Reshaping a minibinder against a mycobacterial thioredoxin

The surface this binder covers lies toward the C-terminal end of a thioredoxin from Mycobacteriaceae. It combines a stretch of strand with neighbouring helical segments, and its leucine, valine and phenylalanine side chains form a greasy patch bordered by polar and charged groups. The binder is a helical miniprotein of 89 residues. All the structures and effects described here come from computational predictions assessed at the interface, and none has been measured.

Target sequence: MRAEEQPAGPMPSGLMPRAPKSPISNPYGGGAGPVSGNTRTGCRVTANVTTVDLTAEKFNETIEGNDIVLVDFWASWCGPCRQFGPTFQASSEKHPDIVHAKVDTEAEQQLAAAAQIRSIPTLMAFKKGKLLFNQAGALPPAALEDLVQQVRAFDVDAAVQEQSDQA

Starting binder sequence: SEDEKLKRLAREYQAIFKAFFRNLKKQLRQSKAISKGLSPEERKKYKRKHEEIYLQARFYLSFMRRFFKRHGLPERYLRKMIREFRRLL

Predicted complex (target, then binder):
Amino acid sequence: MRAEEQPAGPMPSGLMPRAPKSPISNPYGGGAGPVSGNTRTGCRVTANVTTVDLTAEKFNETIEGNDIVLVDFWASWCGPCRQFGPTFQASSEKHPDIVHAKVDTEAEQQLAAAAQIRSIPTLMAFKKGKLLFNQAGALPPAALEDLVQQVRAFDVDAAVQEQSDQA
Amino acid sequence: SEDEKLKRLAREYQAIFKAFFRNLKKQLRQSKAISKGLSPEERKKYKRKHEEIYLQARFYLSFMRRFFKRHGLPERYLRKMIREFRRLL
Repeated sequence: MRAEEQPAGPMPSGLMPRAPKSPISNPYGGGAGPVSGNTRTGCRVTANVTTVDLTAEKFNETIEGNDIVLVDFWASWCGPCRQFGPTFQASSEKHPDIVHAKVDTEAEQQLAAAAQIRSIPTLMAFKKGKLLFNQAGALPPAALEDLVQQVRAFDVDAAVQEQSDQA
Repeated sequence: SEDEKLKRLAREYQAIFKAFFRNLKKQLRQSKAISKGLSPEERKKYKRKHEEIYLQARFYLSFMRRFFKRHGLPERYLRKMIREFRRLL
């Protein structure tokens, strides 16, 4: 597979300050769908939305305050982003212990620039505040699930220690 | 057939992972070239940047190997790329 756009560069260091916890709580975050079926008032709609809309102000505290965070940088005009949305949503429902954050790059232009987003969708994965995955392009459902399992299995502390020992 | 679908999937993911590796390698080489002309204090900032790139490279290597193993994909599609990642690390 050939990528036409370069992925974003290394994580900007300015996104790493200590931050308070970022609890995800939104009793009305599930909007009414444009289609029929269970709308915002379905059998579990009183439960919180499983994805979080993330802003520049909350970005660092969310990354630092949670063990694993996935970030989907998207925009409404982006067809592939809209196609990826259901896959990301399904992952958030399957993995409630993992923060699934969405950044609307039109609303958060400063954050997108600081993260060096050059094409969308871009998916990032953080574990213990460390950026592990940063690639433009949507993932099929099986590949996203595999990414989640790889992030869970990856020993960040051991990898960081191993790099320090090589110094 | 299932075997041919698996081979096609393996080649597609090989291409994706090659692109990931090329981008990380490019970022690292550019960062190292810039840092050679800097004072020791300025180089410290780039040392942290290099460490972040190395961490991502370690993750991608682990990801590629485990993905191929989990799906029964032939690791021979990754051998050259694994050697290149190891030289980077």

The binder's second helix makes most of the contacts. Its Leu55, Phe59 and Phe63 lie along the patch, which includes the target's Leu132, Phe133, Leu147 and Phe154, while its Arg58 and Arg70 form salt bridges with the target's Glu162 and Asp146. Every mutation below is in the binder, and each variant is built on and compared with the best design so far.

What happens when Phe59Gln puts a polar amide in the second helix?

Result: Predicted binding is much weaker. Phe59 sits among the target's Leu132, Phe133, Leu147, Gln150, Val151 and Phe154, and with glutamine there the prediction finds no reliable way to place the binder. An amide is probably a poor substitute for a ring in such oily surroundings.

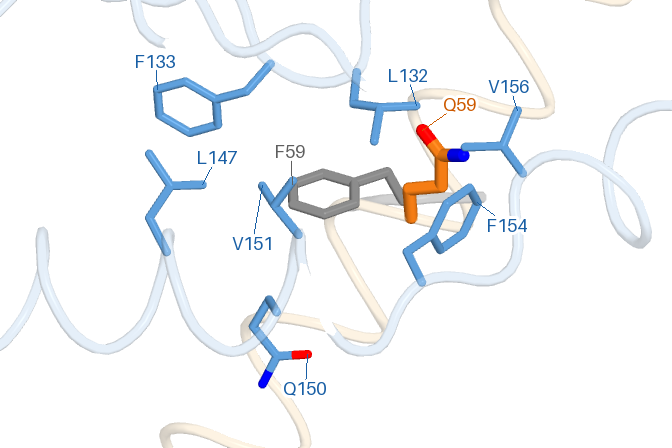
Phe59Gln laid onto the earlier pose near Leu132, Phe133, Leu147 and Phe154, with the old side chain gray, the new one orange and target residues blue. Dashes in these pictures mark polar contacts in a single prediction; some don't hold up in repeat predictions, and the text doesn't count them.

How does the larger ring of Tyr60Trp fare next door?

Result: Predicted affinity falls. Tyr60 rests on the target's Phe133 and hydrogen bonds to Gln135 and the backbone of Asn134. Tryptophan touches Phe133 and Gln135 but makes neither bond. Farther away, the backbone at binder Glu51 and Leu55 lets go of target Gln163, while Glu51 gains a salt bridge with target Lys130.

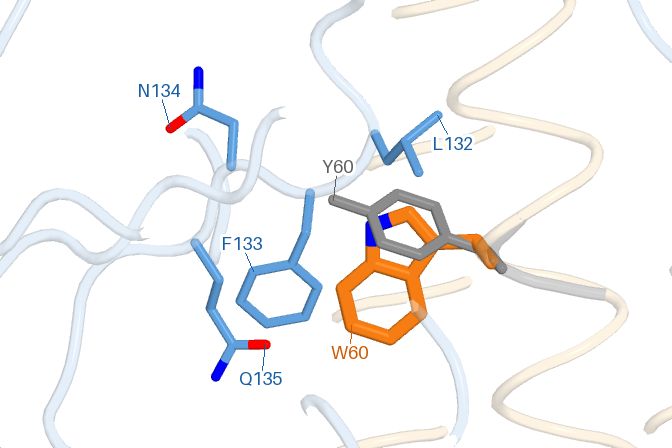
Tyr60Trp beside the target's Phe133, Asn134 and Gln135.

What about Phe59Trp, which keeps this position aromatic but enlarges it?

Result: This variant comes out far behind in the prediction. The packing of Phe59 across the patch gives way to a complex that cannot be modelled with confidence. Tryptophan's double ring may be too large for the space, which suggests that shape matters here as well as greasiness.

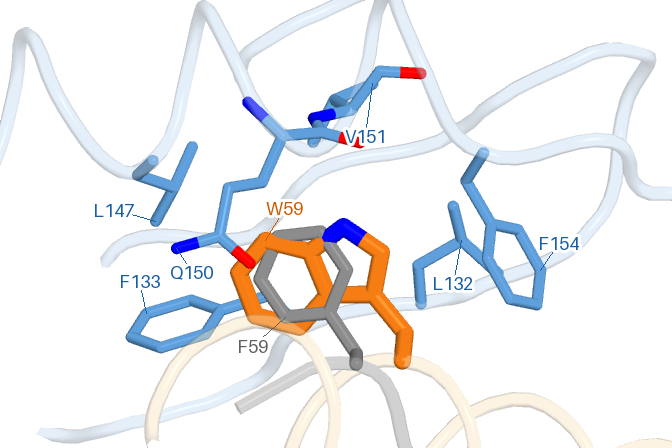
Phe59Trp among the target's Leu132, Phe133, Leu147, Val151 and Phe154.

Does Glu12Ile, exchanging an acid for a hydrophobic residue in the first helix, make a difference?

Result: Predicted binding is essentially unchanged. The binder settles a little differently, but neither side chain keeps up any contact with the target. Glu12 stays.

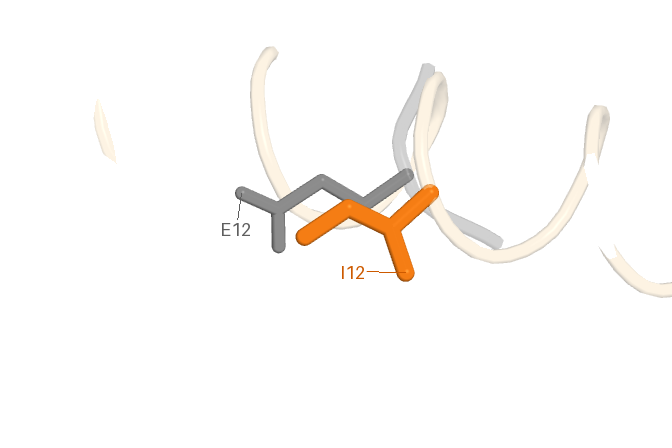
Glu12Ile, with the old binder laid onto the new pose and no target residue near enough to draw.

How does a flexible, nonpolar chain do in Phe59Met?

Result: Predicted binding is sharply reduced. Methionine still reaches the target's Leu132, Gln150, Val151 and Phe154, but misses Phe133 and Leu147. The binder shifts and loses its backbone bonds to target Gln163, and new contacts with target Lys130 and Ala159 do not compensate. Taken together, the substitutions here suggest a site fitted to a flat ring of phenylalanine's size.

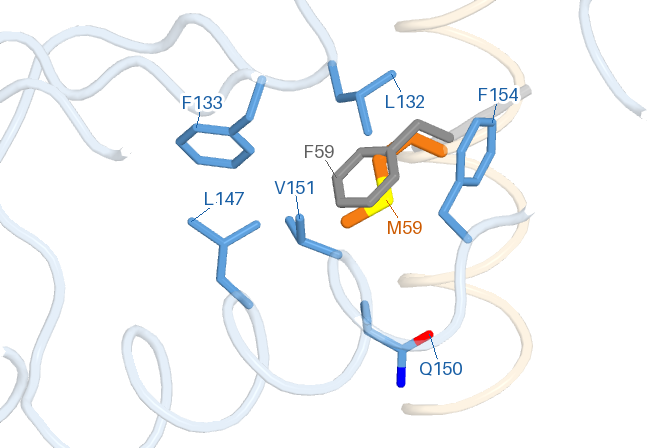
Phe59Met facing the target's Leu132, Phe133, Leu147 and Phe154.

What if Tyr60Ser removes the ring at position 60 altogether?

Result: Predicted affinity stays about level. Serine only grazes target Leu132, giving up tyrosine's packing and hydrogen bonds along the strand. The binder moves and loses its backbone bonds to target Gln163, but its Glu51 picks up the target's Lys130 and Val160, and its Tyr54 bonds to target Glu162. These gains may offset the losses. Tyrosine is retained, though its hydrogen bonds appear dispensable, so their loss alone is unlikely to explain the tryptophan result.

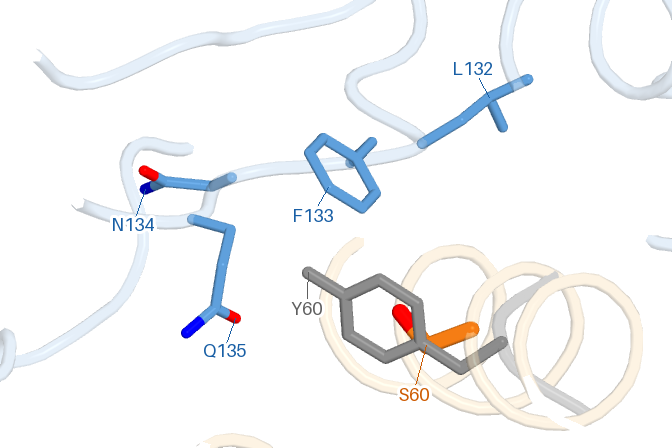
Tyr60Ser beside the target's strand from Leu132 to Gln135.

What comes of Ala19Gln, which adds a longer, polar side chain to the first helix?

Result: Predicted binding is improved. Neither alanine nor glutamine touches the target consistently, so the contacts do not explain the gain. Gln19 is carried forward in the best design so far.

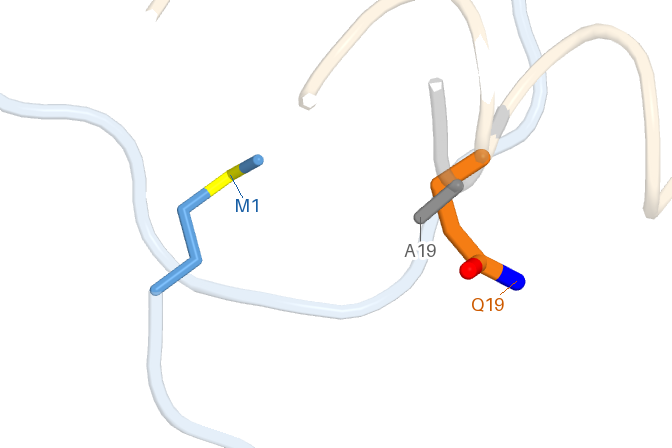
Ala19Gln with the target's Met1.

How does Phe63His, a switch to a smaller and more polar ring, compare?

Result: Predicted binding is weaker. Phe63 lies against the target's Asp146, Leu147 and Gln150. Histidine keeps the latter contacts and hydrogen bonds to Asp146, while binder Arg58 slips off target Phe154. The new bond is probably worth less than a nonpolar ring covering Leu147.

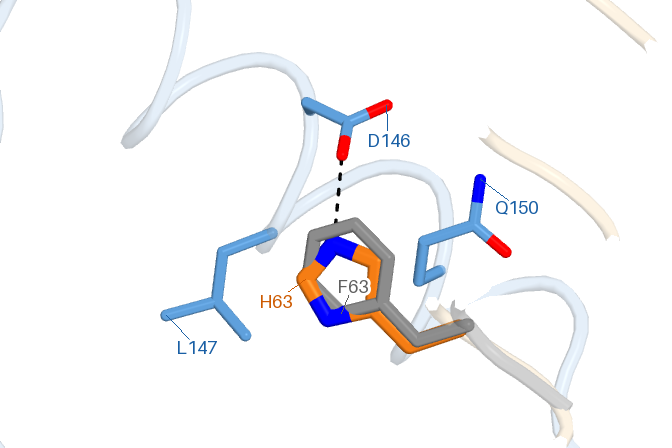
Phe63His against the target's Asp146, Leu147 and Gln150.

What does Gln56Arg do by bringing a long, positive side chain to the target's strand?

Result: Predicted affinity falls steeply. Arginine touches the same target residues as glutamine, Leu131 and Leu132, but the binder repositions. Its Phe63 gains target Phe133, while its Ser62 leaves target Phe154 and its Arg66 loses a hydrogen bond to target Gln150. The extra length or charge may be hard to house without disturbing the rest of the helix.

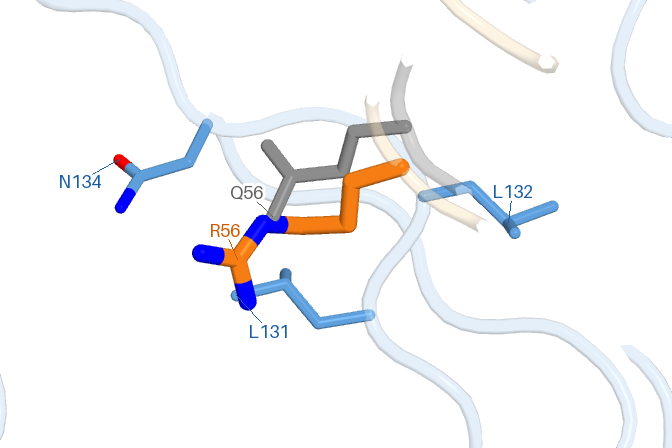
Gln56Arg near the target's Leu131, Leu132 and Asn134.

What happens when Ser62Phe replaces a small hydroxyl side chain with an aromatic one?

Result: The variant comes out ahead in the prediction. Serine touches only Phe154 on the target, whereas phenylalanine covers Ala153 too. As the pose adjusts, binder Leu55 reaches target Ala159 and binder Arg58 leaves Phe154. The ring likely extends the hydrophobic contact over surface that serine leaves open. The best design so far now carries Ala19Gln + Ser62Phe.

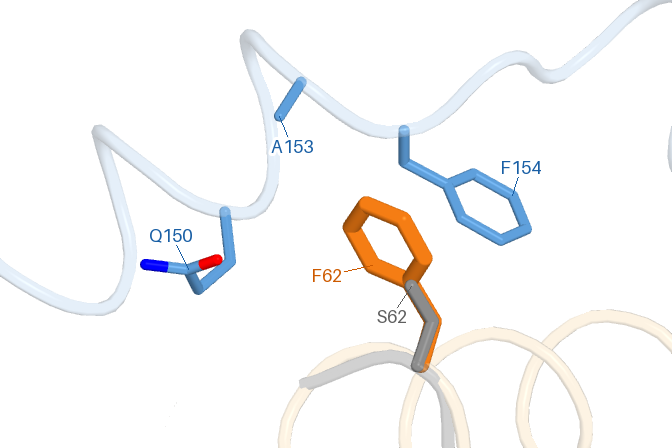
Ser62Phe beside the target's Gln150, Ala153 and Phe154.

What is the effect of Gln56Asn, which keeps the amide but shortens it by one carbon?

Result: Predicted binding is far weaker. Where glutamine nestles against the target's Leu131 and Leu132, asparagine merely brushes them and Phe133. The binder shifts, its Phe67 meets target Asp146, and its Glu51, Leu55 and Arg58 give up contacts with target Gln163. Since longer and shorter replacements both fare badly, glutamine seems to offer the reach that suits this spot.

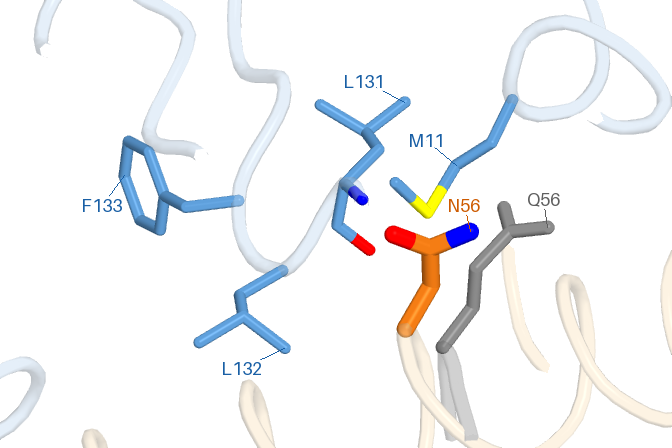
Gln56Asn near the target's Leu131, Leu132 and Phe133, with the old binder laid onto the new pose.

How does Leu55Asp, introducing a short acid near the target's Lys130, turn out?

Result: Predicted binding is reduced. Leu55 packs against the target's Lys130, Leu132, Phe154, Ala159 and Val160, and its backbone bonds to Gln163. Aspartate only skims Lys130, Leu131 and Leu132, with no salt bridge. In the altered pose, binder Arg58 trades its links to target Glu162 and Gln166 for contact with Ala159. A charge probably suits this mostly nonpolar niche poorly.

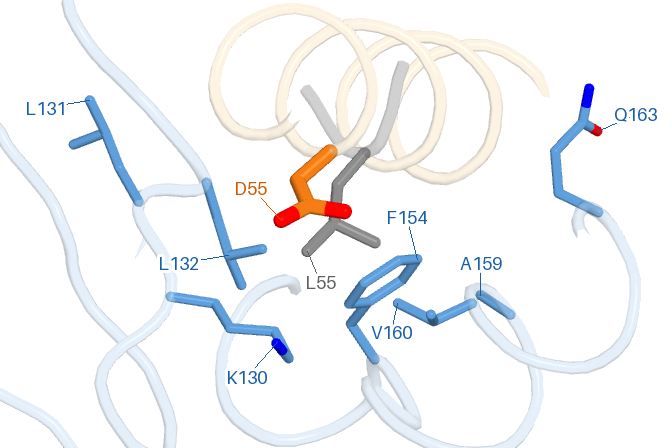
Leu55Asp among the target's Lys130, Leu132, Phe154, Ala159 and Val160.

What does adding a hydroxyl to the new ring with Phe62Tyr do?

Result: Predicted affinity drops by a wide margin. Tyrosine keeps the target's Ala153 and Phe154, adds Gln150 and hydrogen bonds to the backbone of Ala153. Elsewhere, binder Leu55 loses target Ala159 and binder Tyr60 loses its bond to target Gln135. Accommodating the hydroxyl may strain the fit, but these changes hardly account for so large a fall.

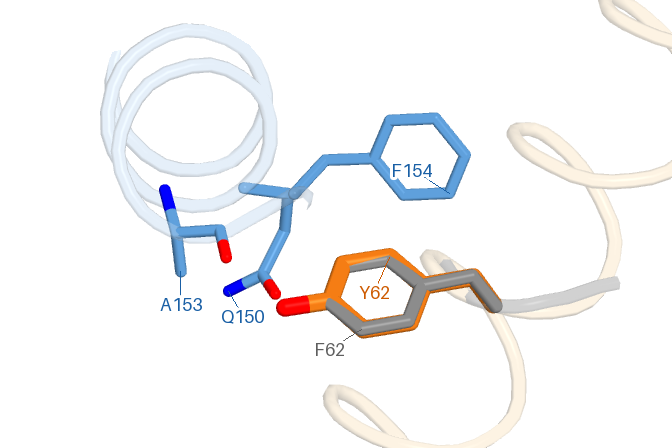
Phe62Tyr against the target's Gln150, Ala153 and Phe154.

How does reversing a charge with Glu51Arg play out?

Result: The variant ends up behind in the prediction. Position 51 bonds to target Gln163 through its backbone, and arginine preserves that. The binder moves, however, and its Leu55 loses both target Ala159 and its own backbone bond to Gln163. Repulsion from target Lys130, which pairs with Glu51 in some earlier variants, is one possible cause.

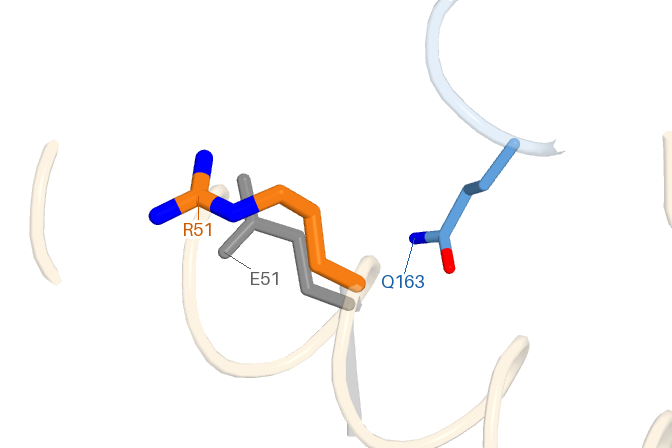
Glu51Arg near the target's Gln163, with the old binder laid onto the new pose.

What about Phe62Leu, which stays hydrophobic but drops the ring?

Result: Predicted binding is much weaker. Leucine holds target Phe154 but no longer reaches Ala153. With the binder displaced, its Leu55 loses the target's Ala159 and Val160, and its Arg58 packs against Phe154 in place of Gln163. Alongside serine and tyrosine, this suggests that the site prefers a broad ring with no polar tip.

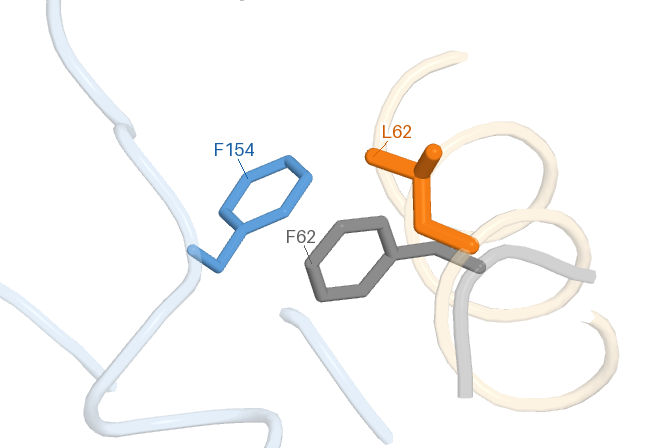
Phe62Leu beside the target's Phe154, with the old binder laid onto the new pose.

The best design overall is Ala19Gln + Ser62Phe. It comes out far ahead of the starting binder in the prediction, and its interface is modelled with confidence.

Final binder sequence: SEDEKLKRLAREYQAIFKQFFRNLKKQLRQSKAISKGLSPEERKKYKRKHEEIYLQARFYLFFMRRFFKRHGLPERYLRKMIREFRRLL

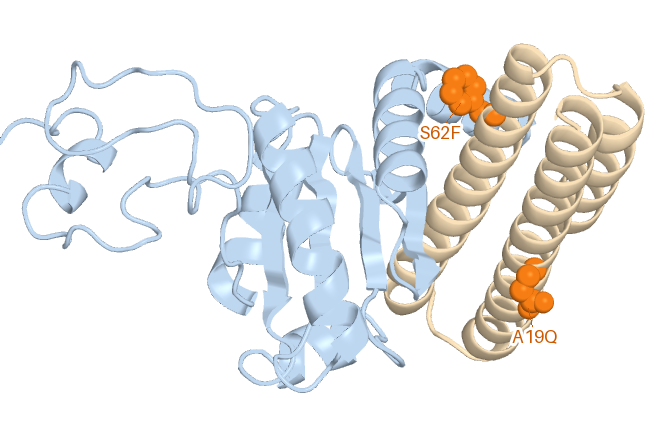
The final complex, with the target pale blue, the binder pale orange and the side chains of Ala19Gln + Ser62Phe as orange spheres.

For this target, the predictions favor a helix that lays closely fitting nonpolar side chains across the patch around the target's Leu132, Leu147 and Phe154. On the binder, that means phenylalanine at 59, 62 and 63 and leucine at 55, with glutamine at 56 against the strand. Glutamate is preferred to arginine at 51, and glutamine to alanine at 19, though the latter has no visible explanation. Position 60 accepts tyrosine or serine but does less well with tryptophan. Around the rim, binder Arg58, Arg66 and Arg70 meet the target's Glu162, Gln150 and Asp146, although their contribution is untested.

The predictions argue against polar or charged groups on the binder's hydrophobic face, against lengthening or shortening Gln56, and against assuming that one greasy side chain can stand in for another. They also caution against trading fit for a hydrogen bond: histidine at 63 and tyrosine at 62 each gain one, and predicted binding is weaker with both.